A nanobody against a DUF3168 domain-containing protein

Our starting design is a nanobody that lies across the strands of a DUF3168 domain-containing protein, touching it with all three CDR loops and part of its framework.

The target: MNKLADLSAALDSLEIPWANTAFRNGEEPAPPFICLVAGFSETAYADNSEYVRFMGYDVALYARERDYEREKGIEAALRAAGINYGKAVTFIDAEALVETAYSVAVEED

The starting nanobody: QLQLVESGGGLVQAGGSMRLSCAASRNIDDLTMGWHRQAPGKQRELVAKIRSDFTNYADSVKGRFTISRDNTKNTVYLQMNSLKVEDTAVYYCAAADFESGKNYWGQGTQVTVSS

Computed backbone of the complex, before any changes:
């Protein structure tokens, strides 16, 4: 099962600046960049009696406009790492940014 | 330590509106805040989440529910419009803190939508 280290390695394979903390005002790099954002944990029942907890994360790509090349790169890296994802695109008019967020889940230790 | 206290739940007729509030015990600027709900006999599901200005919604509530935050009051809101009987659930406020690696949950508030 995939862990946070596998996700981090997938992100390191990309040549896009990324950080594993939430944005701080005025400290983000120029787009494009990636933020790894904390999400909410879920409990999944396995085929046995043990509960497996997953921690959700968003891999959020920020760019001035849709960046299809970088989107494909992130998706390929996640697939190569065996990490399933959901995808959502949000246009943030106030910031003149597009957020492409990949919702992933990794096993908690 | 983070404490979350929900308010605003209750009984409402289908088609009506309701606003839930979640007061946090400290600054929420750097947190992912969210609302989850759990109906009887169903798994808990994410309804909406917000981080900075970025929002995300479950398909079942898009266009009807709006999450917002007031960082000066350390408060998160869920405005629920066009309510349906299917929206009946206990609604939980939640926060995710990357630094601590922990999620925090409120006690839940019951929302009951009558036909």
């Amino acid at each position: 099962m995939n862990k946070l280290a596998d996700l981090s390695a997938a992100l390191d394979s990309l040549e896009i600046p990324w950080a594993n903390t939430a944005f701080r005002n005025g400290e983000e790099p120029a787009p494009p960049f990636i933020c790894l954002v904390a999400g909410f944990s879920e409990t999944a029942y396995a085929d046995n009696s043990e509960y497996v907890r997953f921690m959700g994360y968003d891999v959020a790509l920020y760019a001035r406009e849709r960046d299809y090349e970088r989107e494909k790169g992130i998706e390929a890296a996640l697939r190569a790492a065996g990490i399933n994802y959901g995808k959502a695109v949000t246009f943030i008019d106030a910031e003149a940014l597009v957020e492409t967020a990949y919702s992933v889940a990794v096993e908690e230790d | 330590q983070l404490q979350l206290v929900e308010s605003g739940g209750g009984l409402v007729q289908a088609g009506g509106s309701m606003r839930l509030s979640c007061a946090a015990s400290r600054n929420i600027d750097d947190l992912t805040m969210g609302w989850h709900r759990q109906a009887p006999g169903k798994q808990r599901e994410l309804v909406a989440k917000i981080r900075s200005d970025f929002t995300n919604y479950a398909d079942s509530v898009k266009g009807r529910f709006t999450i917002s935050r007031d960082n000066t009051k350390n408060t998160v809101y869920l405005q629920m419009n066009s309510l349906k009987v299917e929206d009946t659930a206990v609604y939980y406020c939640a926060a995710a803190d990357f630094e601590s690696g922990k999620n925090y949950w409120g006690q839940g508030t019951q929302v009951t939508v009558s036909s």

Numbering runs sequentially along each chain, without an antibody scheme. The nanobody's Thr32, His36, Leu46, Lys49, Ala94, Ala96 and Asn103 surround target Phe40. Its Phe54, in CDR2, and Phe98, in CDR3, cover further, largely hydrophobic patches. Every structure and every change in binding here is a computed prediction, unconfirmed by measurement. Each round starts from the best design so far, the baseline.

Do glycine in place of Asp30 and serine in place of Met33 gain affinity? No, predicted affinity falls, and the baseline stays. In CDR1, Asp30 forms a salt bridge with target Arg24, while Met33 grazes target Phe40. The variant cannot be placed reliably, so the cause remains open.

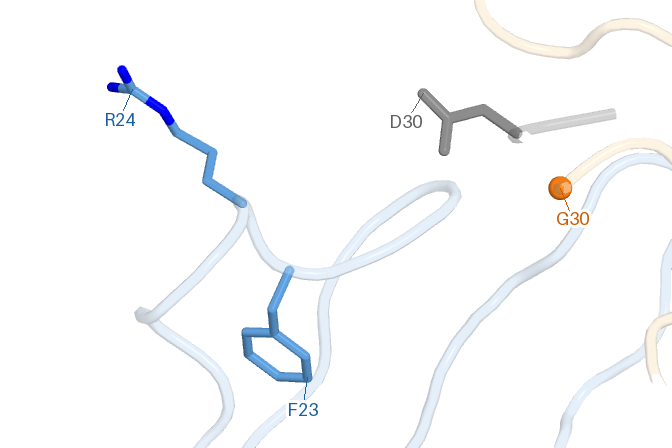
Glycine in place of Asp30 near target Phe23 and Arg24, with the old side chain gray, the new residue orange and the target blue. Dashes in these pictures mark polar contacts in a single prediction; only those that persist from model to model count as bonds in the text.

Are arginine in place of Asp53 and aspartate in place of Ser100 deleterious? No, they are predicted to be advantageous, and both are kept. Asp53, in CDR2, faces the like charge of target Glu95; arginine forms salt bridges with target Glu28 and Glu95. Position 100 has no steady contact either way, so the charge reversal plausibly matters, though it is not tested alone.

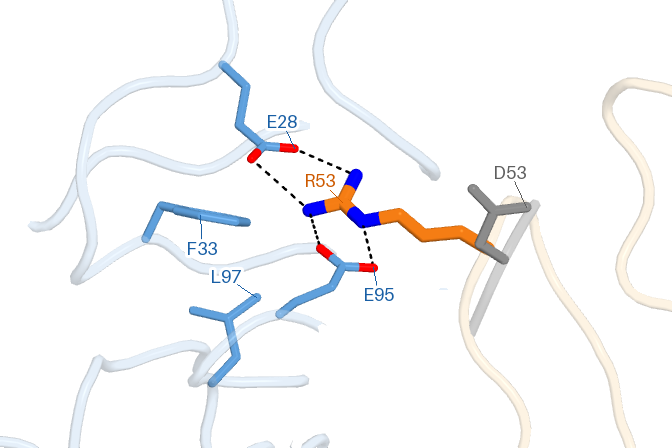
Arginine in place of Asp53 near target Glu28 and Glu95, with the old binder laid onto the new pose.

Do alanine in place of Lys49 and asparagine in place of Arg53 improve binding, or are they a liability? They are a large predicted liability and are dropped. Neither neutral side chain can keep these CDR2 salt bridges, from Lys49 to target Asp58 and from Arg53 to target Glu28 and Glu95. No dependable pose emerges.

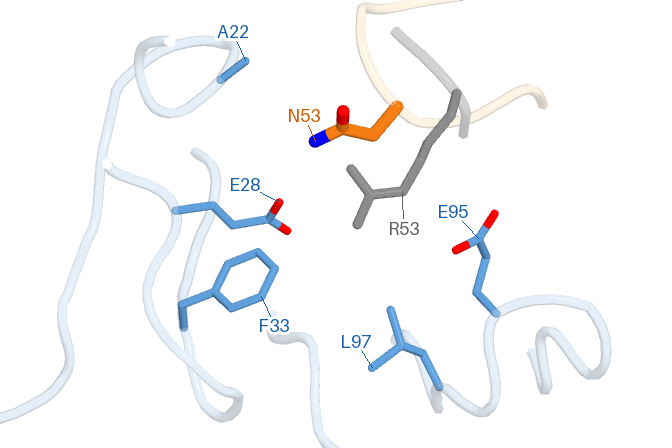
Asparagine in place of Arg53, near target Glu28 and Glu95.

Will the target be bound less tightly with arginine in place of Ala94 and aspartate in place of the nanobody's Glu99? No, more tightly in the prediction, and both CDR3 swaps join the baseline. Arginine keeps alanine's contact with target Phe40 and reaches far enough to hydrogen-bond to its backbone. Asp99 only brushes target Met55 and Tyr57. Meanwhile, nanobody Arg51 trades a hydrogen bond to target Tyr62 for salt bridges with target Asp58 and Glu99.

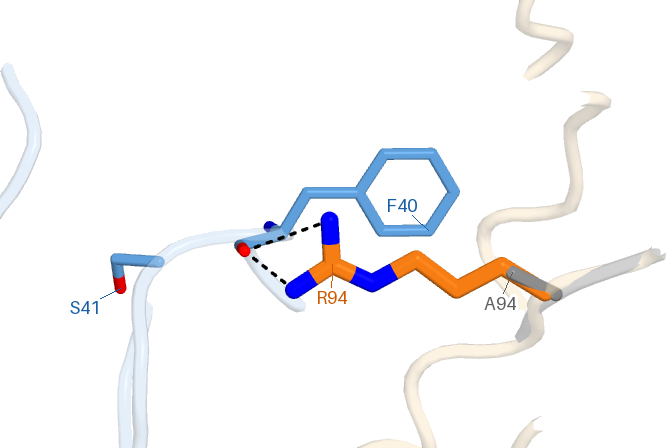
Arginine in place of Ala94 near target Phe40 and Ser41, with the old binder laid onto the new pose.

Is affinity gained with methionine in place of Arg53 and tyrosine in place of Asp97? No, computed affinity drops sharply, with no convincing pose, and neither is kept. Methionine has length but no charge to pair with target Glu28 and Glu95. Asp97 scarcely meets target Ala38, though a bulky ring there could also interfere.

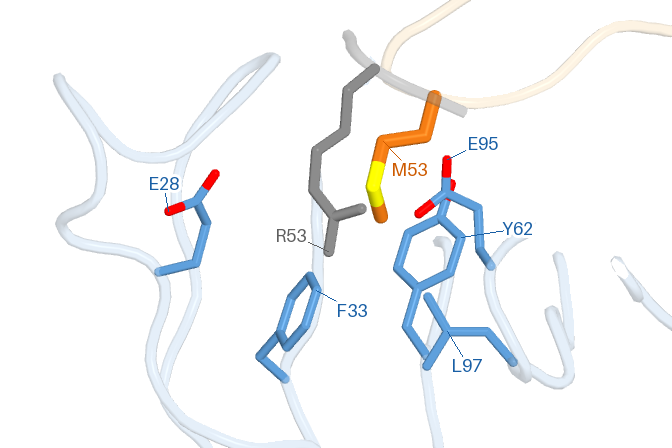
Methionine in place of Arg53, near target Glu28, Phe33 and Glu95.

Are valine in place of Phe98 and serine in place of Asp100 deleterious? Yes, severely so by prediction, and the baseline holds. Phe98 spreads over target Leu4, Asn20, Leu36, Val37, Ala38 and Tyr57, a patch valine is probably too small to cover. Asp100 only skims target Met55. The variant's placement is uncertain.

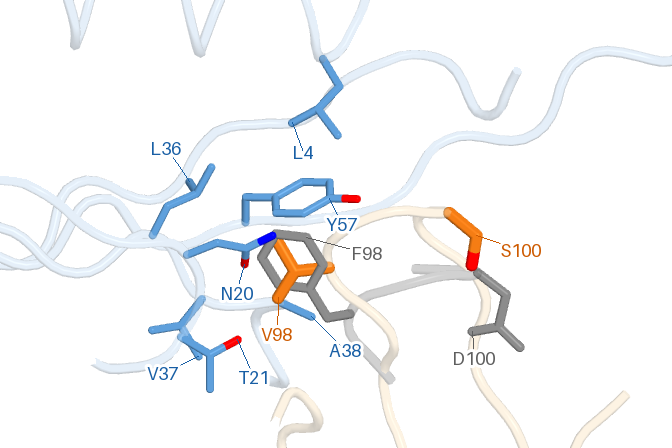
Valine in place of Phe98 and serine in place of Asp100, with target Leu36, Ala38 and Tyr57.

Do asparagine in place of Asp29 and leucine in place of Phe98 help binding, or hinder it? They are predicted to hinder it greatly and are discarded. Asp29 hardly reaches target Thr21. Leucine is hydrophobic but lacks phenylalanine's flat face, which may matter on that patch, though there is no trustworthy pose to check.

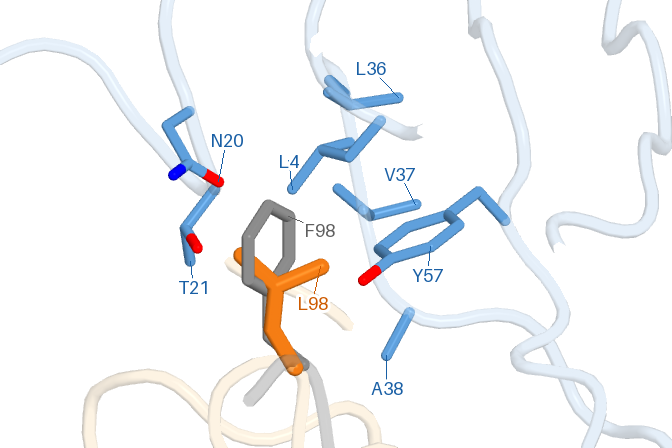
Leucine in place of Phe98, near target Asn20, Leu36 and Tyr57.

Will binding loosen with serine in place of Asp30 and arginine in place of Lys102? No, it is predicted to tighten, and both carry forward. Position 30 grazes target Thr21 before and after. Arg102, in CDR3, now rests against target Arg53 despite their like charges, as the flat ends of arginines sometimes do. Nanobody Arg94 moves its hydrogen bond to the backbone of target Ser41.

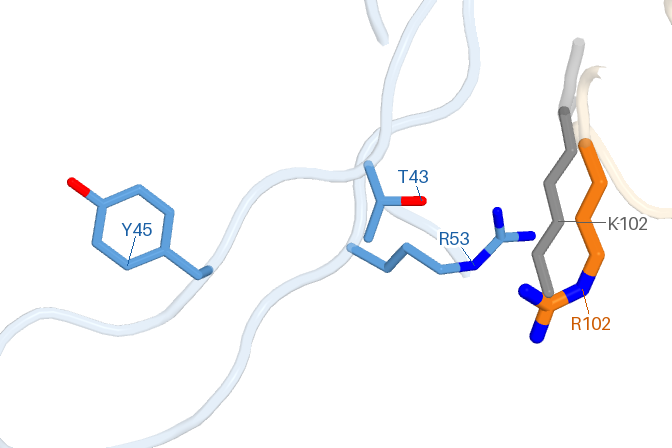
Arginine in place of Lys102, near target Thr43, Tyr45 and Arg53.

Do alanine in place of Arg94 and threonine in place of Asp100 raise affinity? No, they lower predicted affinity and are set aside. Alanine still touches target Phe40 but cannot bond to target Ser41, and position 100 loses a backbone hydrogen bond with target Arg53. Nanobody Arg51 also parts from target Asp58.

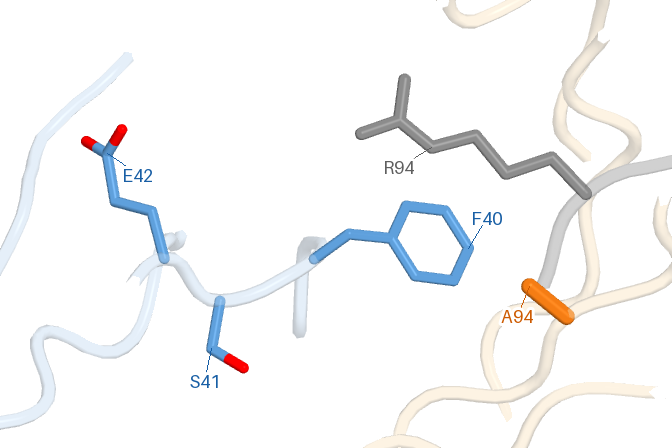
Alanine in place of Arg94, near target Phe40 and Ser41.

Are threonine in place of Ser30 and tryptophan in place of Arg94 harmful? Yes, the predicted harm is large, and we keep the baseline. Ser30 is marginal to the interface, whereas Arg94 sits against target Phe40. A rigid double ring may crowd that site and forfeit the hydrogen bond, but no clear pose confirms it.

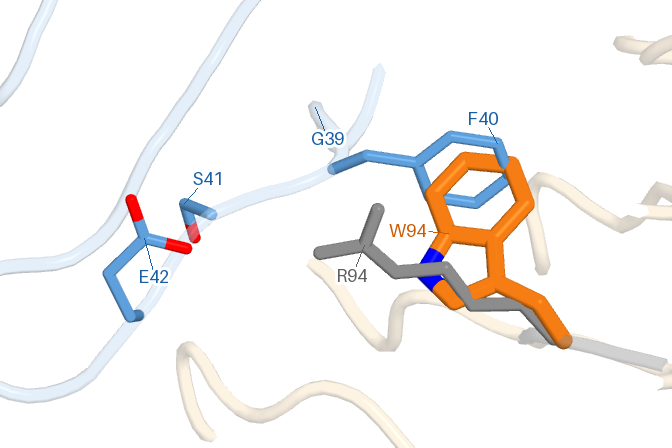
Tryptophan in place of Arg94 near target Phe40 and Ser41, with the variant laid onto the earlier pose.

Do serine in place of Thr32 and glutamate in place of Ser52 improve binding, or are they a liability? They are a serious computed liability, yield no reliable pose and are dropped. Thr32 bonds to the backbone of target Ala38 and touches target Phe40, so its methyl group may be missed. Ser52 lightly contacts target Thr21 and Ala22, where a longer, charged residue may fit poorly.

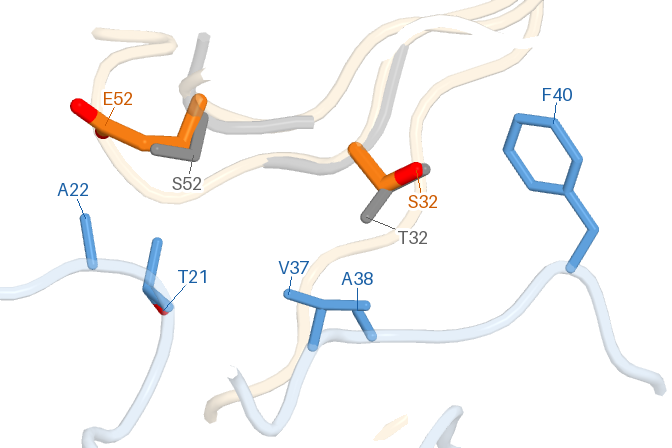
Serine in place of Thr32 and glutamate in place of Ser52, laid onto the earlier pose, with target Thr21, Ala38 and Phe40.

Will the target be held less tightly with aspartate in place of Leu31 and alanine in place of Arg51? No, more tightly as modelled, and this becomes the baseline. Position 31 has no lasting contact either way. Ala51 still touches target Val37 but gives up salt bridges with target Asp58 and Glu99, while neighbouring Ser52 gains a hydrogen bond to the backbone of target Thr21. Perhaps CDR2 settles better; the contacts do not fully explain the gain.

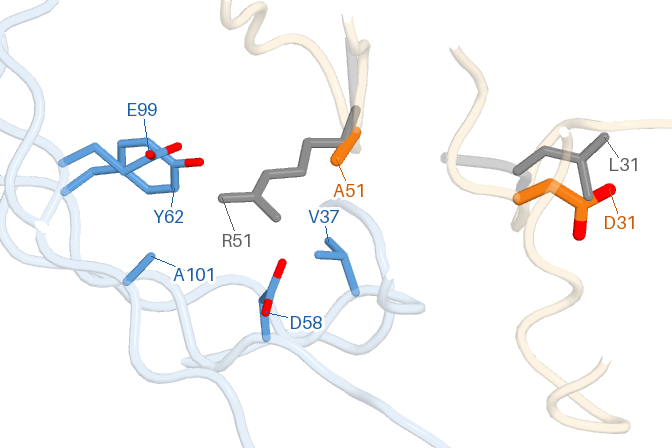
Alanine in place of Arg51 and aspartate in place of Leu31, with target Val37, Asp58 and Glu99.

Do arginine in place of Phe54 and serine in place of Asp99 gain affinity? No, predicted affinity falls steeply, and neither stays. Phe54 nestles among target Phe33, Tyr62, Ile92 and Leu97. Arginine keeps only the tyrosine contact, and its new salt bridge with target Glu95 seems poor compensation. Position 99 loses a faint touch on target Met55.

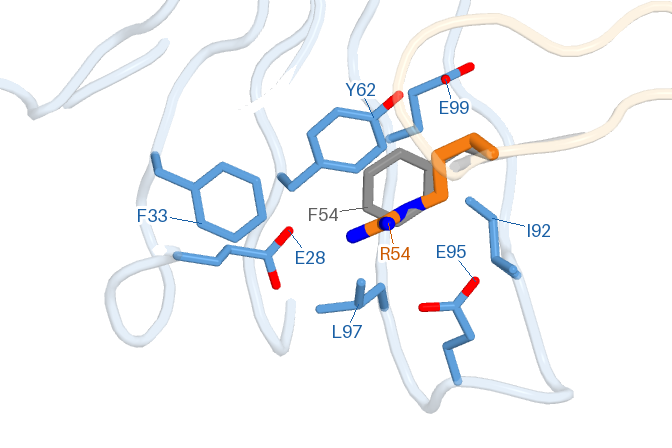
Arginine in place of Phe54, near target Phe33, Tyr62, Ile92 and Glu95.

Are leucine in place of Phe98 and aspartate in place of Gly101 deleterious? Yes, strongly in the prediction, so the baseline stands. Of the ring's contacts, leucine retains only target Ala38, and position 101 loses its glancing contacts. The whole pose shifts, pulling nanobody Ala51 off target Val37 and breaking the bond between Ser52 and target Thr21.

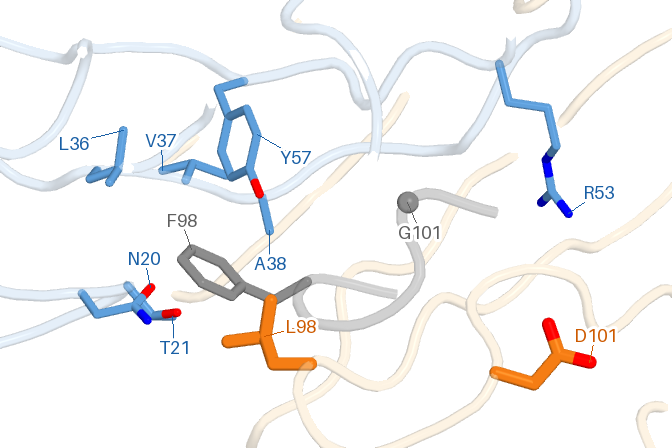
Leucine in place of Phe98 and aspartate in place of Gly101, with target Leu36, Ala38, Arg53 and Tyr57.

Are arginine in place of Ala51 and alanine in place of Arg94 an improvement or a liability? They are a major predicted liability and are not kept. Arg51 regains its salt bridges with target Asp58 and Glu99, but position 94 loses its bond to the backbone of target Phe40, and nanobody Lys49 leaves that residue. Extra salt bridges do not guarantee a better design.

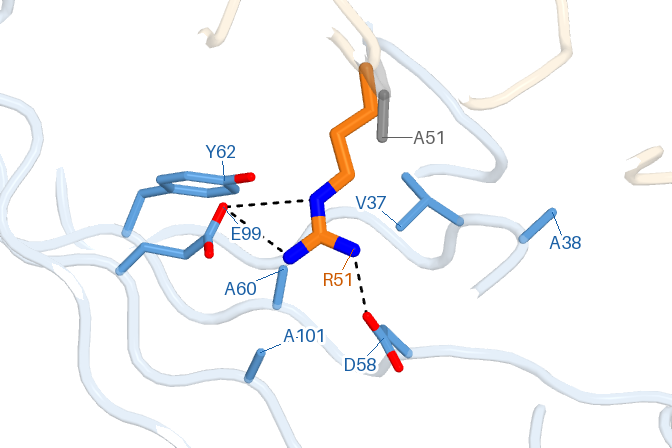
Arginine in place of Ala51, near target Val37, Asp58 and Glu99.

Will binding weaken with tyrosine in place of Arg94 and leucine in place of Ala96? Yes, it is expected to weaken greatly, and both are discarded. Both positions lie against target Phe40, and Ala96 also meets target Ala38. Added bulk may overfill the site, although the variant has no firm pose to inspect.

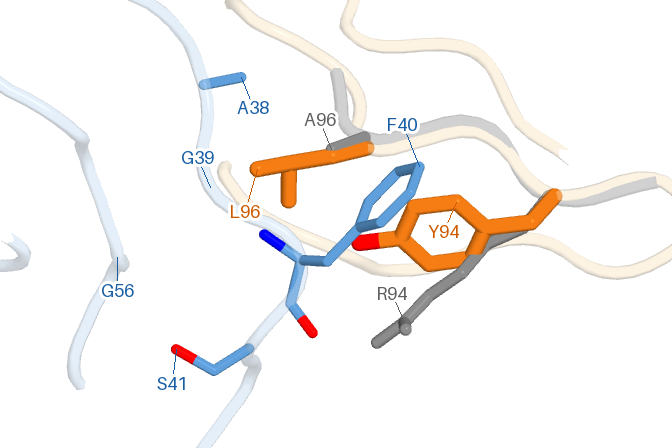
Tyrosine in place of Arg94 and leucine in place of Ala96, laid onto the earlier pose, with target Ala38 and Phe40.

Do lysine in place of Ala51 and leucine in place of Arg102 increase affinity? No, modelled affinity declines, and the baseline remains. Lys51 pairs with target Asp58 and Glu99, but nanobody Lys49 loses its own bridge to that aspartate, suggesting competition. Leu102 still touches target Arg53, and its share of the loss is unknown.

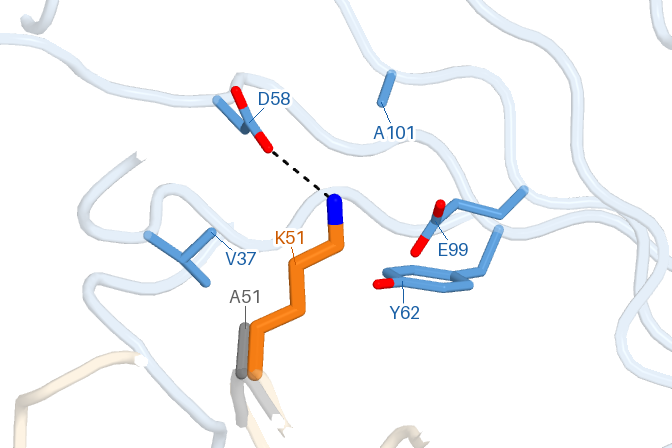
Lysine in place of Ala51, near target Val37, Asp58 and Glu99.

The best design overall is therefore the one from the twelfth round, predicted to bind far better than the start. It carries Ser30, Asp31, Ala51, Arg53, Arg94, Asp99, Asp100 and Arg102.

Its sequence: QLQLVESGGGLVQAGGSMRLSCAASRNIDSDTMGWHRQAPGKQRELVAKIASRFTNYADSVKGRFTISRDNTKNTVYLQMNSLKVEDTAVYYCRAADFDDGRNYWGQGTQVTVSS

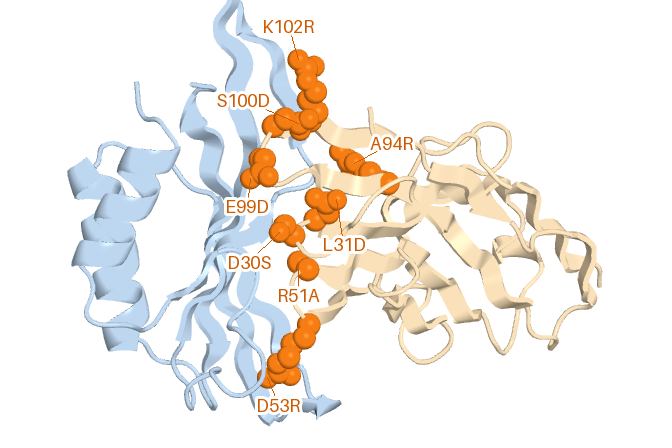
The final complex, with the target pale blue, the nanobody pale orange and side chains that differ from the start as orange spheres.

So what does this target want? Because the swaps come in pairs, single-position lessons are inferences. The predictions favor enclosing target Phe40 with the nanobody's Thr32, His36, Leu46, Lys49, Asn103, a small Ala96 and an Arg94 that reaches the target backbone. They favor phenylalanine at binder positions 54 and 98 for the hydrophobic patches, and arginine at 102 against target Arg53. They also favor well-placed positive charge in CDR2: Lys49 facing target Asp58 and Arg53 facing target Glu28 and Glu95, with a small residue at 51. They disfavor giving up either phenylalanine ring, neutralizing binder position 53, putting alanine or an aromatic at 94, and returning a long positive side chain to 51.